# Substitutions in a nanobody designed against polyhydroxyalkanoic acid synthase

The binder covers a largely helical surface of bacterial polyhydroxyalkanoic acid synthase, where aromatic and aliphatic side chains lie alongside positively charged ones. It is a nanobody (VHH) of 114 residues, and both chains are numbered sequentially, without an antibody numbering scheme. All structures here are modeled, so every effect on binding is a prediction rather than a measurement.

Target sequence: MATKSYRFEHKLDIDTALARLMPVLDSISLQYSLEKDMLAPQRVKYSRSGVDADVQVTDKEVVITVDLSWFLEKAIRSRVEDSLHKGIPPLLRS

Starting binder sequence: QVQLQESGGGLVQAGGSLRLSCAASGSSYSISGAGWYRQAPGKQREFVAISVGDFILYAGSVKGRFTISRDNAKNTVYLQMNSLEPEDTAVYYCNVGIREEEYWGQGTQVTVSA

Backbone model:
């Protein structure tokens, strides 16, 4: 497995950040048939064979950790990074 | 030794269909992951589709027209290509994972005429 974490600063309260993130994350989850597991009120995991995405929200940042199997890492890591860097910051603007 | 046999390429008119096949031989283990990539003249190799377990992903340019599938009993991966366009013209490469080893096919030409 190859693991990378992506950090996005924000100035929102946690409830606002979650309210903006969750619909988008859930939509992506459905698109890729990921299984959702709420680990805590501010932490959600999306997974399926070869893919593991852990999303944590604090009062200062959103941390997204993406584990990919070796086969997927080679094929899609850049696509995942592009999607995160383009998609997450707009949701976190004050 | 694992060997990949690609087939199904050729010349087709726009709007037509082709099915590419990539059969792995020389291993008693099943394909654990498979993908298709393509390279047009003067361009970099690009991702087309991937299948790992029940995870399937397509490049945006082929989504809805192409379907990746696998037959584990035959250790074969397929790419069904429908509604072909001239922009789909490229050499198509299969990429296969078995046990943690990666194998590439030699490529098959697909040419789509207007």
């Amino acid at each position: 497995m190859a693991t990378k974490s992506y950090r996005f600063e924000h100035k929102l309260d946690i409830d606002t950040a979650l309210a903006r993130l969750m619909p988008v994350l859930d939509s992506i989850s459905l698109q890729y048939s990921l299984e959702k597991d709420m680990l805590a009120p501010q932490r959600v995991k999306y997974s399926r064979s070869g893919v593991d995405a852990d999303v944590q929200v604090t009062d200062k940042e959103v941390v997204i950790t993406v584990d990919l199997s070796w086969f997927l890492e080679k094929a899609i890591r850049s696509r995942v990074e592009d999607s995160l860097h383009k998609g997450i910051p707009p949701l976190l603007r004050s | 030794q694992v060997q990949l046999q690609e087939s199904g390429g050729g010349l087709v008119q726009a709007g037509g269909s082709l099915r590419l096949s990539c059969a792995a031989s020389g291993s008693s283990y099943s394909i654990s992951g498979a993908g298709w990539y393509r390279q047009a003249p003067g361009k970099q190799r690009e991702f087309v589709a991937i299948s790992v377990g029940d995870f399937i992903l397509y490049a945006g340019s082929v989504k809805g027209r192409f379907t990746i599938s696998r037959d584990n009993a035959k250790n074969t991966v397929y790419l069904q290509m429908n509604s072909l366009e001239p922009e789909d013209t490229a050499v198509y490469y299969c990429n296969v994972g078995i046990r943690e080893e990666e194998y590439w096919g030699q490529g098959t030409q697909v040419t789509v005429s207007a």

In the starting design, Ile50 and Val52 of the binder's CDR2 loop rest against target Phe71 and Leu72, and Asp54 pairs with target Arg48. Binder Phe55 meets target Tyr32, Arg48, Leu72 and Ile76, while binder Leu57 meets target Tyr32, Ile76 and Arg79. From CDR3, Asn95 contacts target Phe71, and Glu102 contacts target Trp70 and forms a salt bridge with target Lys74. All substitutions are made in the binder, each time on the best design so far, called the working design.

Mutant 1. Asp54 to Trp replaces the CDR2 residue that lies against target Arg48 and forms a salt bridge with it. The likely effect is that binding gets weaker, and the starting design is kept. The mutant cannot be placed reliably on the target, so its contacts are unknown. Losing the negative charge beside the arginine is a plausible cause.

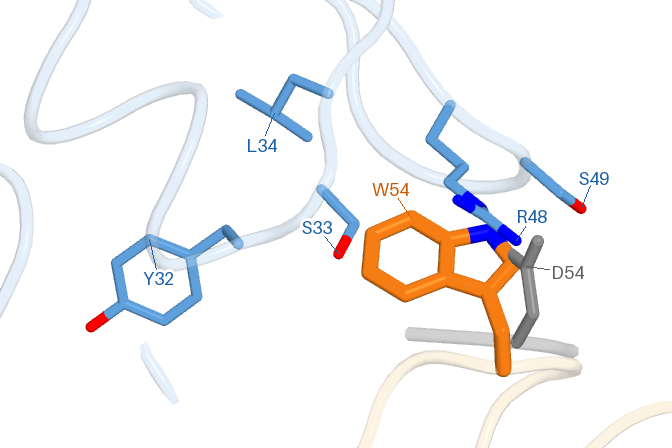
Asp54 to Trp near target Tyr32, Leu34, Arg48 and Ser49, with the old side chain in gray, the new one in orange and target residues in blue. These views use one predicted model apiece and draw its polar contacts as dashes; the text goes by what most predictions agree on, which may be fewer bonds.

Mutant 2. Glu100 to Arg reverses the charge of a CDR3 residue that only grazes target Trp70. With this substitution, the predicted affinity rises, and the mutant becomes the working design. Arg100 lies against Trp70, and binder Asp54 gains a hydrogen bond to target Ser49. The long arginine side chain probably covers the indole ring better than a shorter one ending in a carboxylate.

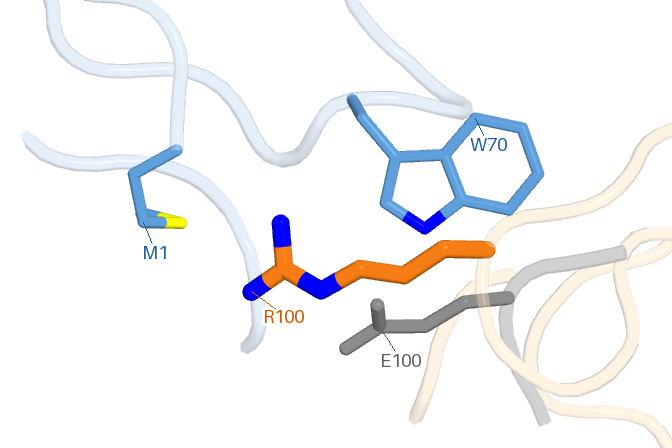
Glu100 to Arg, shown with target Met1 and Trp70.

Mutant 3. Gly35 to Arg puts a long, charged side chain at a CDR1 position in marginal contact with target Phe71. Compared with the working design, the mutant is predicted to bind far more weakly and is dropped. No dependable bound arrangement emerges. Glycine has no side chain, and the space around it may be too small for arginine.

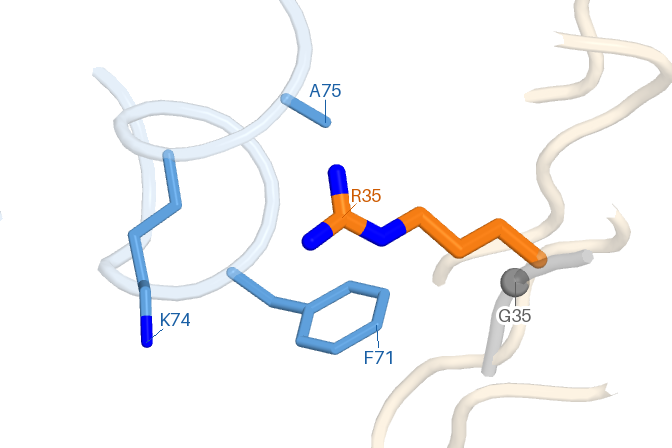
Gly35 to Arg beside target Phe71, Lys74 and Ala75.

Mutant 4. Gly97 to Trp enlarges a CDR3 residue that lightly brushes target Trp70 and Phe71. The substitution is computed to be a strongly affinity-reducing change and is not kept. The binder's position on the target becomes uncertain. Although aromatic rings can stack favorably, an indole here may crowd the interface or disturb a loop shape that depends on glycine.

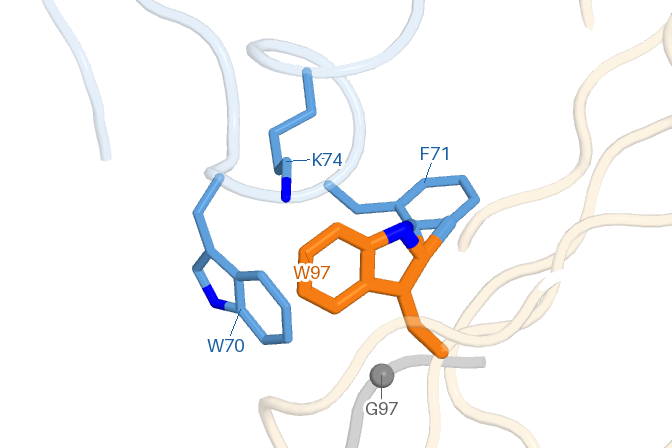
Gly97 to Trp with target Trp70, Phe71 and Lys74.

Mutant 5. Val52 to Ile adds one carbon to a CDR2 side chain resting against target Phe71 and Leu72. Predicted binding after the substitution is much weaker, so valine stays. The modeling yields no trustworthy complex, and the contacts do not explain so large a loss from so conservative a change.

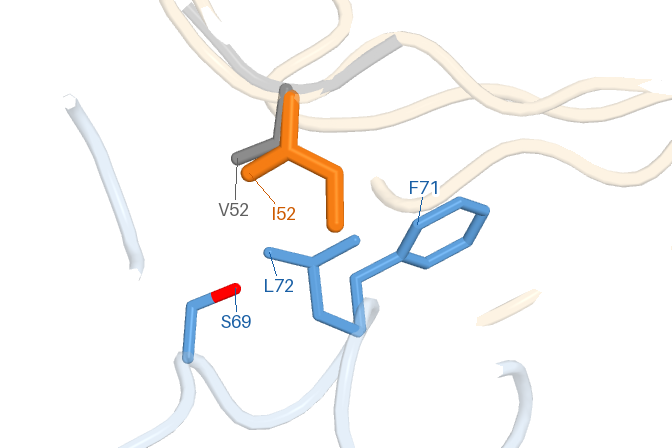
Val52 to Ile, laid onto the earlier design's pose, with target Ser69, Phe71 and Leu72.

Mutant 6. Glu101 to Phe exchanges an acidic CDR3 residue, in faint contact with target Trp70, for an aromatic one. The expected effect is that binding gets far weaker, and the working design is unchanged. No reliable contacts can be assigned. The glutamate may mainly face solvent or support the loop, roles for which a hydrophobic ring is poorly suited.

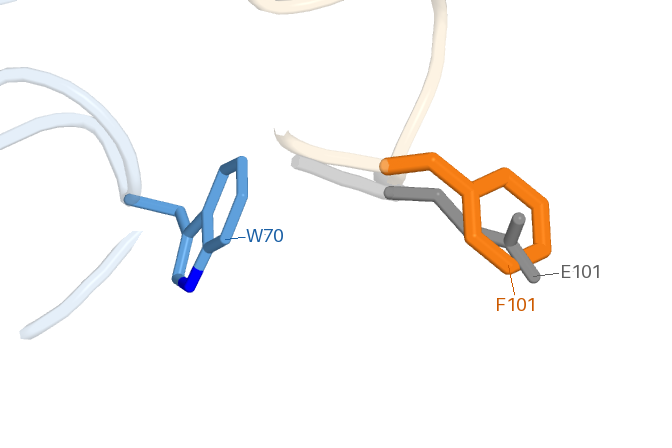
Glu101 to Phe next to target Trp70.

Mutant 7. Gly33 to Lys adds a long, positive side chain where CDR1 just reaches target Phe71. With this substitution, the computed affinity falls sharply, and the mutant is set aside. It has no well-defined placement on the target. Lack of room, or the cost of burying a charge beside the phenyl ring, could be responsible.

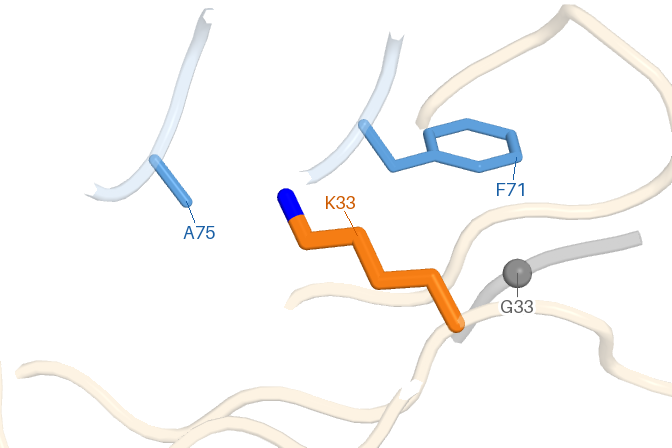
Gly33 to Lys with target Phe71 and Ala75.

Mutant 8. Gly33 to Asp is combined with Glu102 to Asp. The glycine grazes target Phe71, while the glutamate leans on target Trp70 and forms a salt bridge with target Lys74. Against the working design, the mutant is predicted to bind more weakly and is not adopted. Its bound geometry is unresolved. Crowding at position 33 is a possible cause, but this comparison cannot separate the two substitutions.

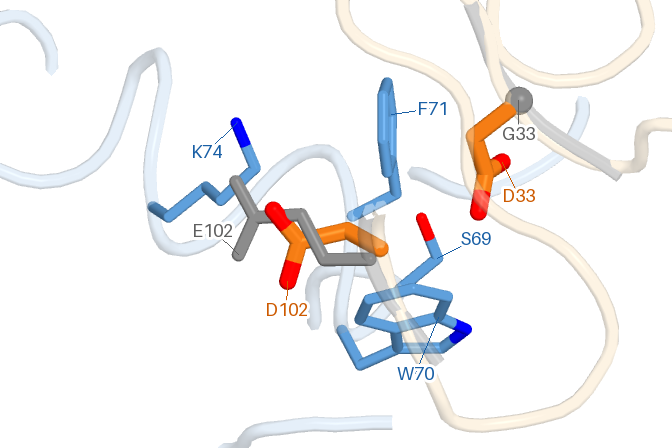
Gly33 to Asp and Glu102 to Asp, laid onto the earlier design's pose, with target Ser69, Trp70, Phe71 and Lys74.

Mutant 9. Ser32 to Ala, at a CDR1 position skimming target Trp70, accompanies Glu102 to Asp, which shortens the residue contacting target Trp70 and Lys74. The pair is modeled as an affinity-enhancing change, and both substitutions enter the working design. Ala32 still only skims Trp70, while Asp102 keeps the salt bridge to Lys74 but no longer leans on Trp70. These contacts do not explain the gain, and neither substitution can be credited alone. The tolerance of Asp102 here does suggest that Asp33 is the liability in mutant 8.

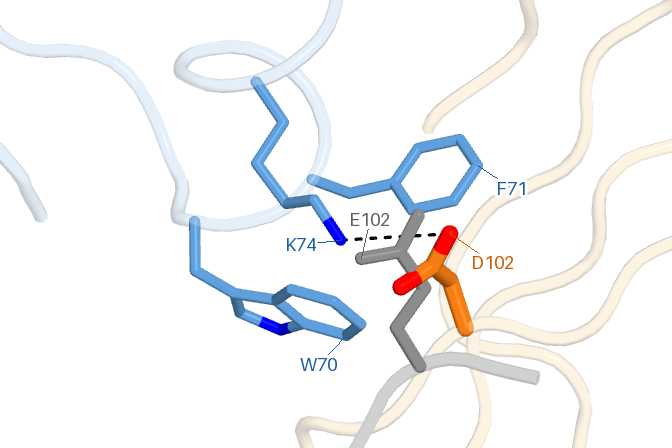
Glu102 to Asp with target Trp70, Phe71 and Lys74.

Mutant 10. Ala32 to Ile and Ala59 to Pro alter a residue in slight contact with target Trp70 and a CDR2 residue with no consistent target contact. Modeled binding after these substitutions is weaker, and both alanines stay. Binder Ile32 and Asp102 now press against Trp70, and Pro59 just reaches target Arg79. However, binder Ile50 loses target Phe71 and Leu72, and binder Asp54 loses a hydrogen bond to target Ser49. Either substitution may shift the binder toward Trp70 at the expense of more valuable CDR2 contacts.

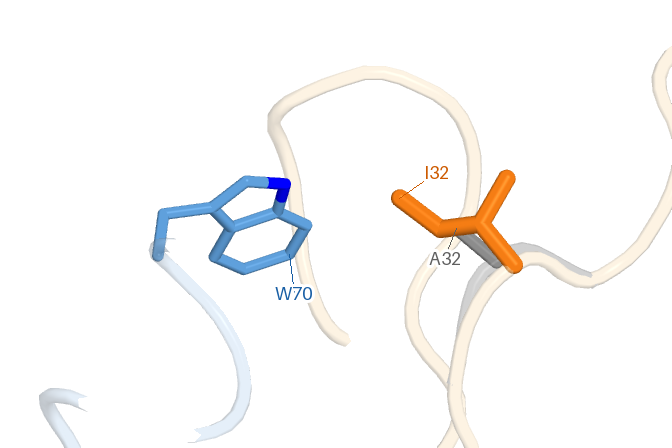
Ala32 to Ile beside target Trp70.

Mutant 11. Arg100 to Met removes the charge from the side chain lying against target Trp70. The predicted effect is that binding gets neither appreciably stronger nor weaker, and the working design retains arginine. Met100 also lies against Trp70. This suggests that the gain in mutant 2 comes from covering the ring, or from removing the glutamate, and does not require a positive charge.

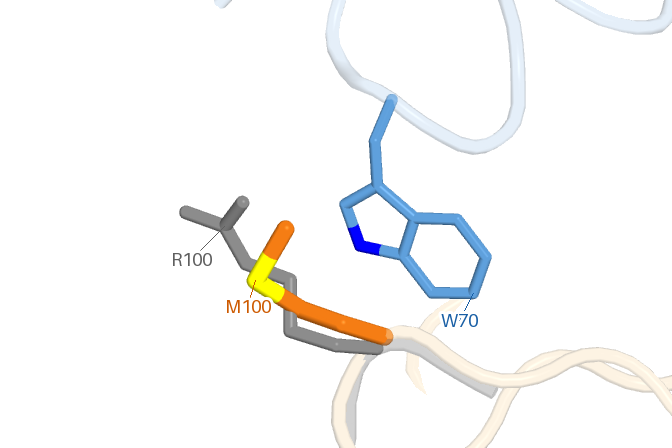
Arg100 to Met next to target Trp70.

Mutant 12. Val52 to Tyr places an aromatic ring at the position contacting target Phe71 and Leu72. With this substitution, the predicted affinity rises, and Tyr52 is carried forward. The tyrosine keeps both contacts and extends to Ser49, Gly50 and Ser69 in the target's loops. Binder Asp54 gains a backbone hydrogen bond to Ser49, and binder Asp102 now meets Phe71. The flat ring appears to bridge the helix and the neighboring loops, which branched valine and isoleucine are probably too short to do.

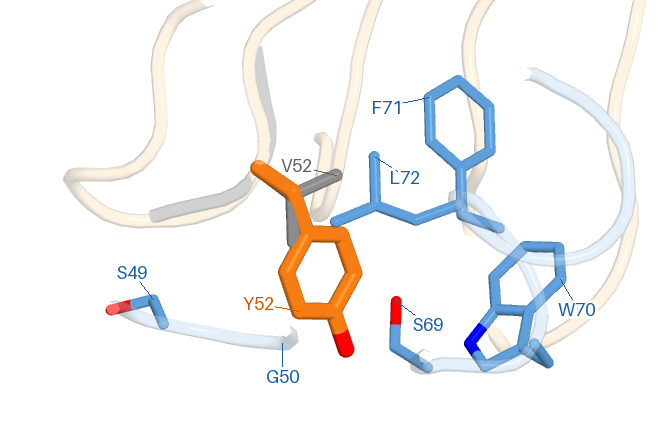
Val52 to Tyr among target Ser49, Gly50, Ser69, Phe71 and Leu72.

Mutant 13. Tyr52 to Ile replaces the ring spanning target Ser49, Gly50, Ser69, Phe71 and Leu72 with a branched aliphatic group. Relative to the working design, the mutant is expected to bind far more weakly, so tyrosine remains. As in mutant 5, isoleucine gives no credible bound arrangement. Side-chain shape seems to matter here more than hydrophobicity alone.

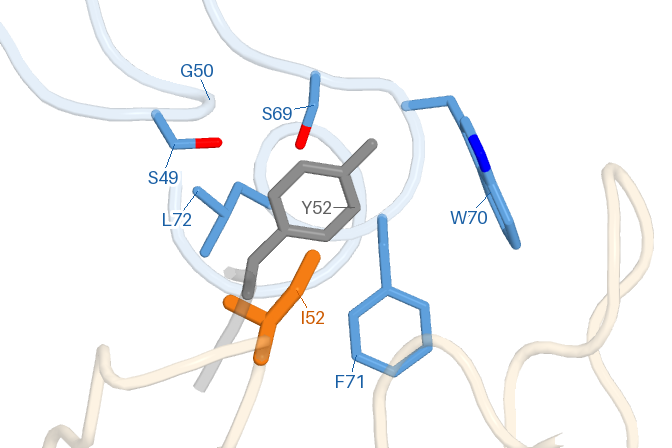
Tyr52 to Ile among target Ser49, Gly50, Ser69, Phe71 and Leu72.

Mutant 14. Gly33 to Ala adds a single methyl group at the edge of target Phe71. The substitution is predicted to be a strongly affinity-reducing change and is discarded. Ala33 sits against Phe71 and binder Asp102 gains contact with target Trp70, so the contacts do not account for the loss. Since mutants carrying lysine, aspartate or alanine all fare worse, the position probably needs the small size or backbone freedom of glycine.

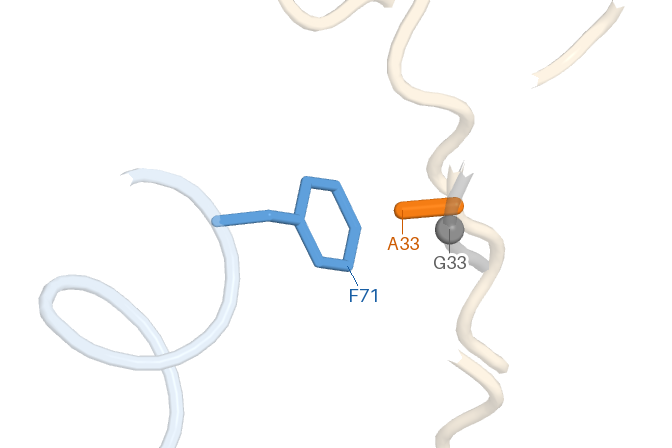
Gly33 to Ala beside target Phe71.

Mutant 15. Phe55 to Val shrinks a CDR2 residue nestled among target Tyr32, Leu34, Arg48, Val51, Leu72 and Ile76. Computed binding after the substitution is far weaker, and phenylalanine is retained. Val55 reaches only Arg48. Binder Ile50 also loses Leu72, and Tyr52 loses target Ser49 and Gly50, although binder Asp54 gains a backbone hydrogen bond to Arg48. The phenyl ring likely fills a largely hydrophobic pocket and holds the rest of CDR2 in place.

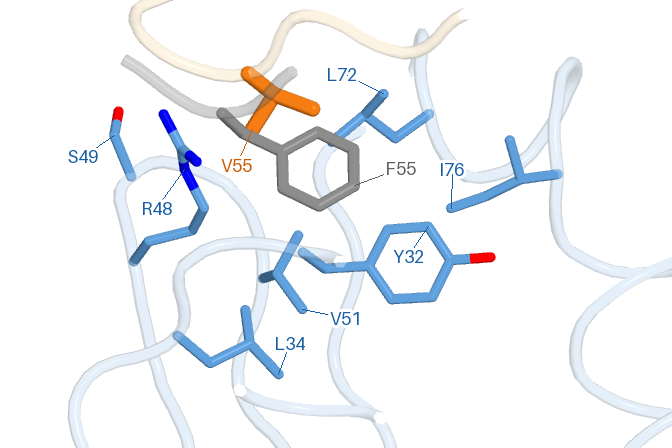
Phe55 to Val with target Tyr32, Leu34, Arg48, Val51, Leu72 and Ile76.

Mutant 16. Tyr52 to Phe removes the hydroxyl from the ring contacting target Ser49, Gly50, Ser69, Phe71 and Leu72, and Leu57 to Ala trims a side chain resting on target Tyr32. The expected effect is that binding gets weaker, and neither substitution is kept. Both new residues retain the same partners, leaving the cause unclear. The missing hydroxyl, a smaller nonpolar surface against Tyr32, or both could contribute.

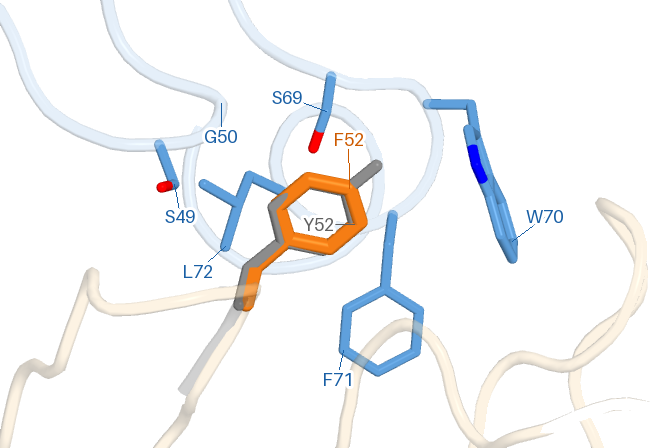
Tyr52 to Phe with target Ser49, Gly50, Ser69, Phe71 and Leu72.

Mutant 17. Asp54 to Tyr replaces a residue that lies along target Arg48, forms a salt bridge with it and makes hydrogen bonds to target Ser49. With this substitution, the modeled affinity falls, and aspartate stays. Tyr54 makes only backbone hydrogen bonds to Arg48 and Ser49. Together with mutant 1, this suggests that an aromatic ring cannot replace the charge pairing and hydrogen bonding of a small carboxylate.

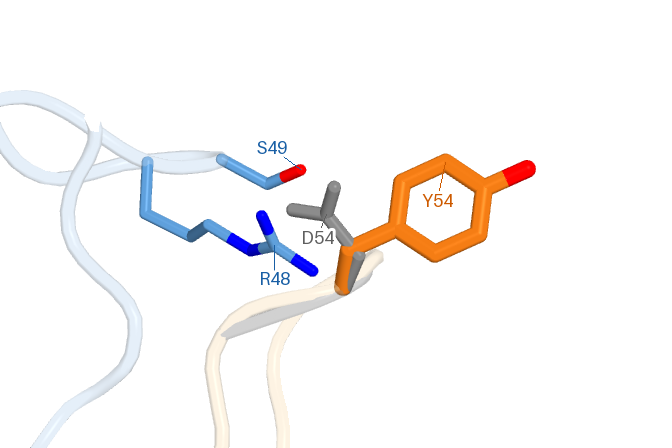
Asp54 to Tyr beside target Arg48 and Ser49.

Mutant 18. Tyr52 to Val and Arg100 to Gly remove both the ring that spans the target's loops, Phe71 and Leu72 and the side chain that covers target Trp70. Against the working design, the mutant is predicted to bind far more weakly and is rejected. It cannot be positioned with confidence. Mutant 9 also has Val52 yet forms a defined complex, so Gly100 probably adds to the loss by uncovering Trp70 or loosening CDR3.

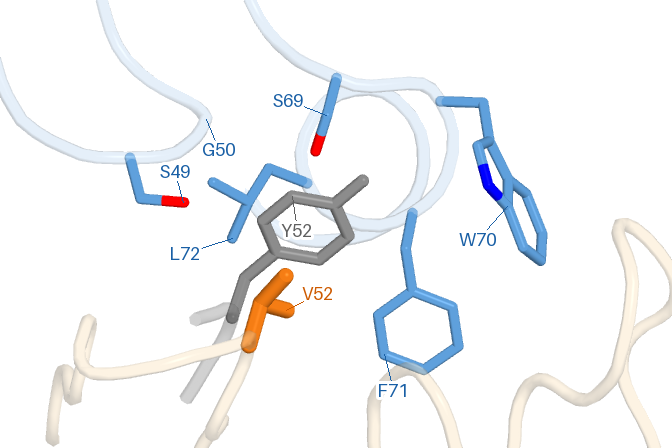
Tyr52 to Val with target Ser49, Gly50, Ser69, Trp70, Phe71 and Leu72.

The best design overall is mutant 12, which carries Ser32 to Ala, Val52 to Tyr, Glu100 to Arg and Glu102 to Asp. It is predicted to bind far better than the starting design, with moderate confidence in the modeled interface.

Final binder sequence: QVQLQESGGGLVQAGGSLRLSCAASGSSYSIAGAGWYRQAPGKQREFVAISYGDFILYAGSVKGRFTISRDNAKNTVYLQMNSLEPEDTAVYYCNVGIRREDYWGQGTQVTVSA

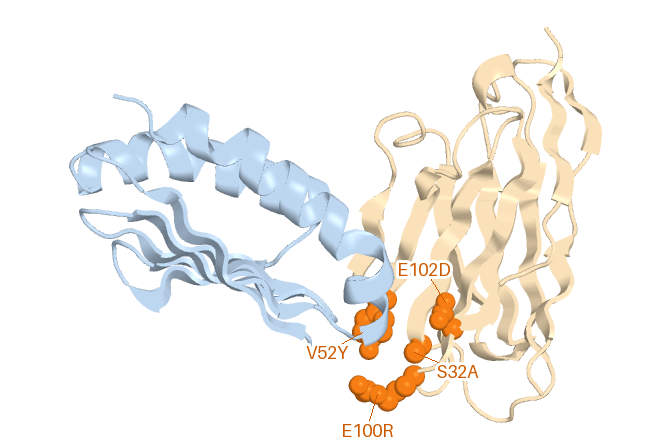
The whole final complex, with the target in pale blue, the binder in pale orange and the side chains that differ from the start as orange spheres.

For this target, the predictions favor an interface centered on CDR2. They prefer a large hydrophobic ring at binder position 55, in the pocket lined by target Tyr32, Leu34, Val51, Leu72 and Ile76. They also prefer tyrosine at 52, reaching from target Phe71 and Leu72 to the adjacent loops, and aspartate at 54, engaging target Arg48 and Ser49. In CDR3, they favor a long side chain at 100, arginine or methionine, against target Trp70, while an acidic residue at 102 pairs with target Lys74. Binder Phe47, Ile50, Leu57 and Asn95 complete the modeled interface, though none is tested alone.

The predictions argue for keeping glycine at binder position 33, where even alanine is costly, and against bulky replacements for Gly35 and Gly97. They also disfavor isoleucine at 52, aromatic residues at 54, valine at 55, phenylalanine at 101 and probably glycine at 100. Extra contact with target Trp70 or Phe71 does not by itself improve predicted binding, and the favored substitutions all leave the CDR2 core in place.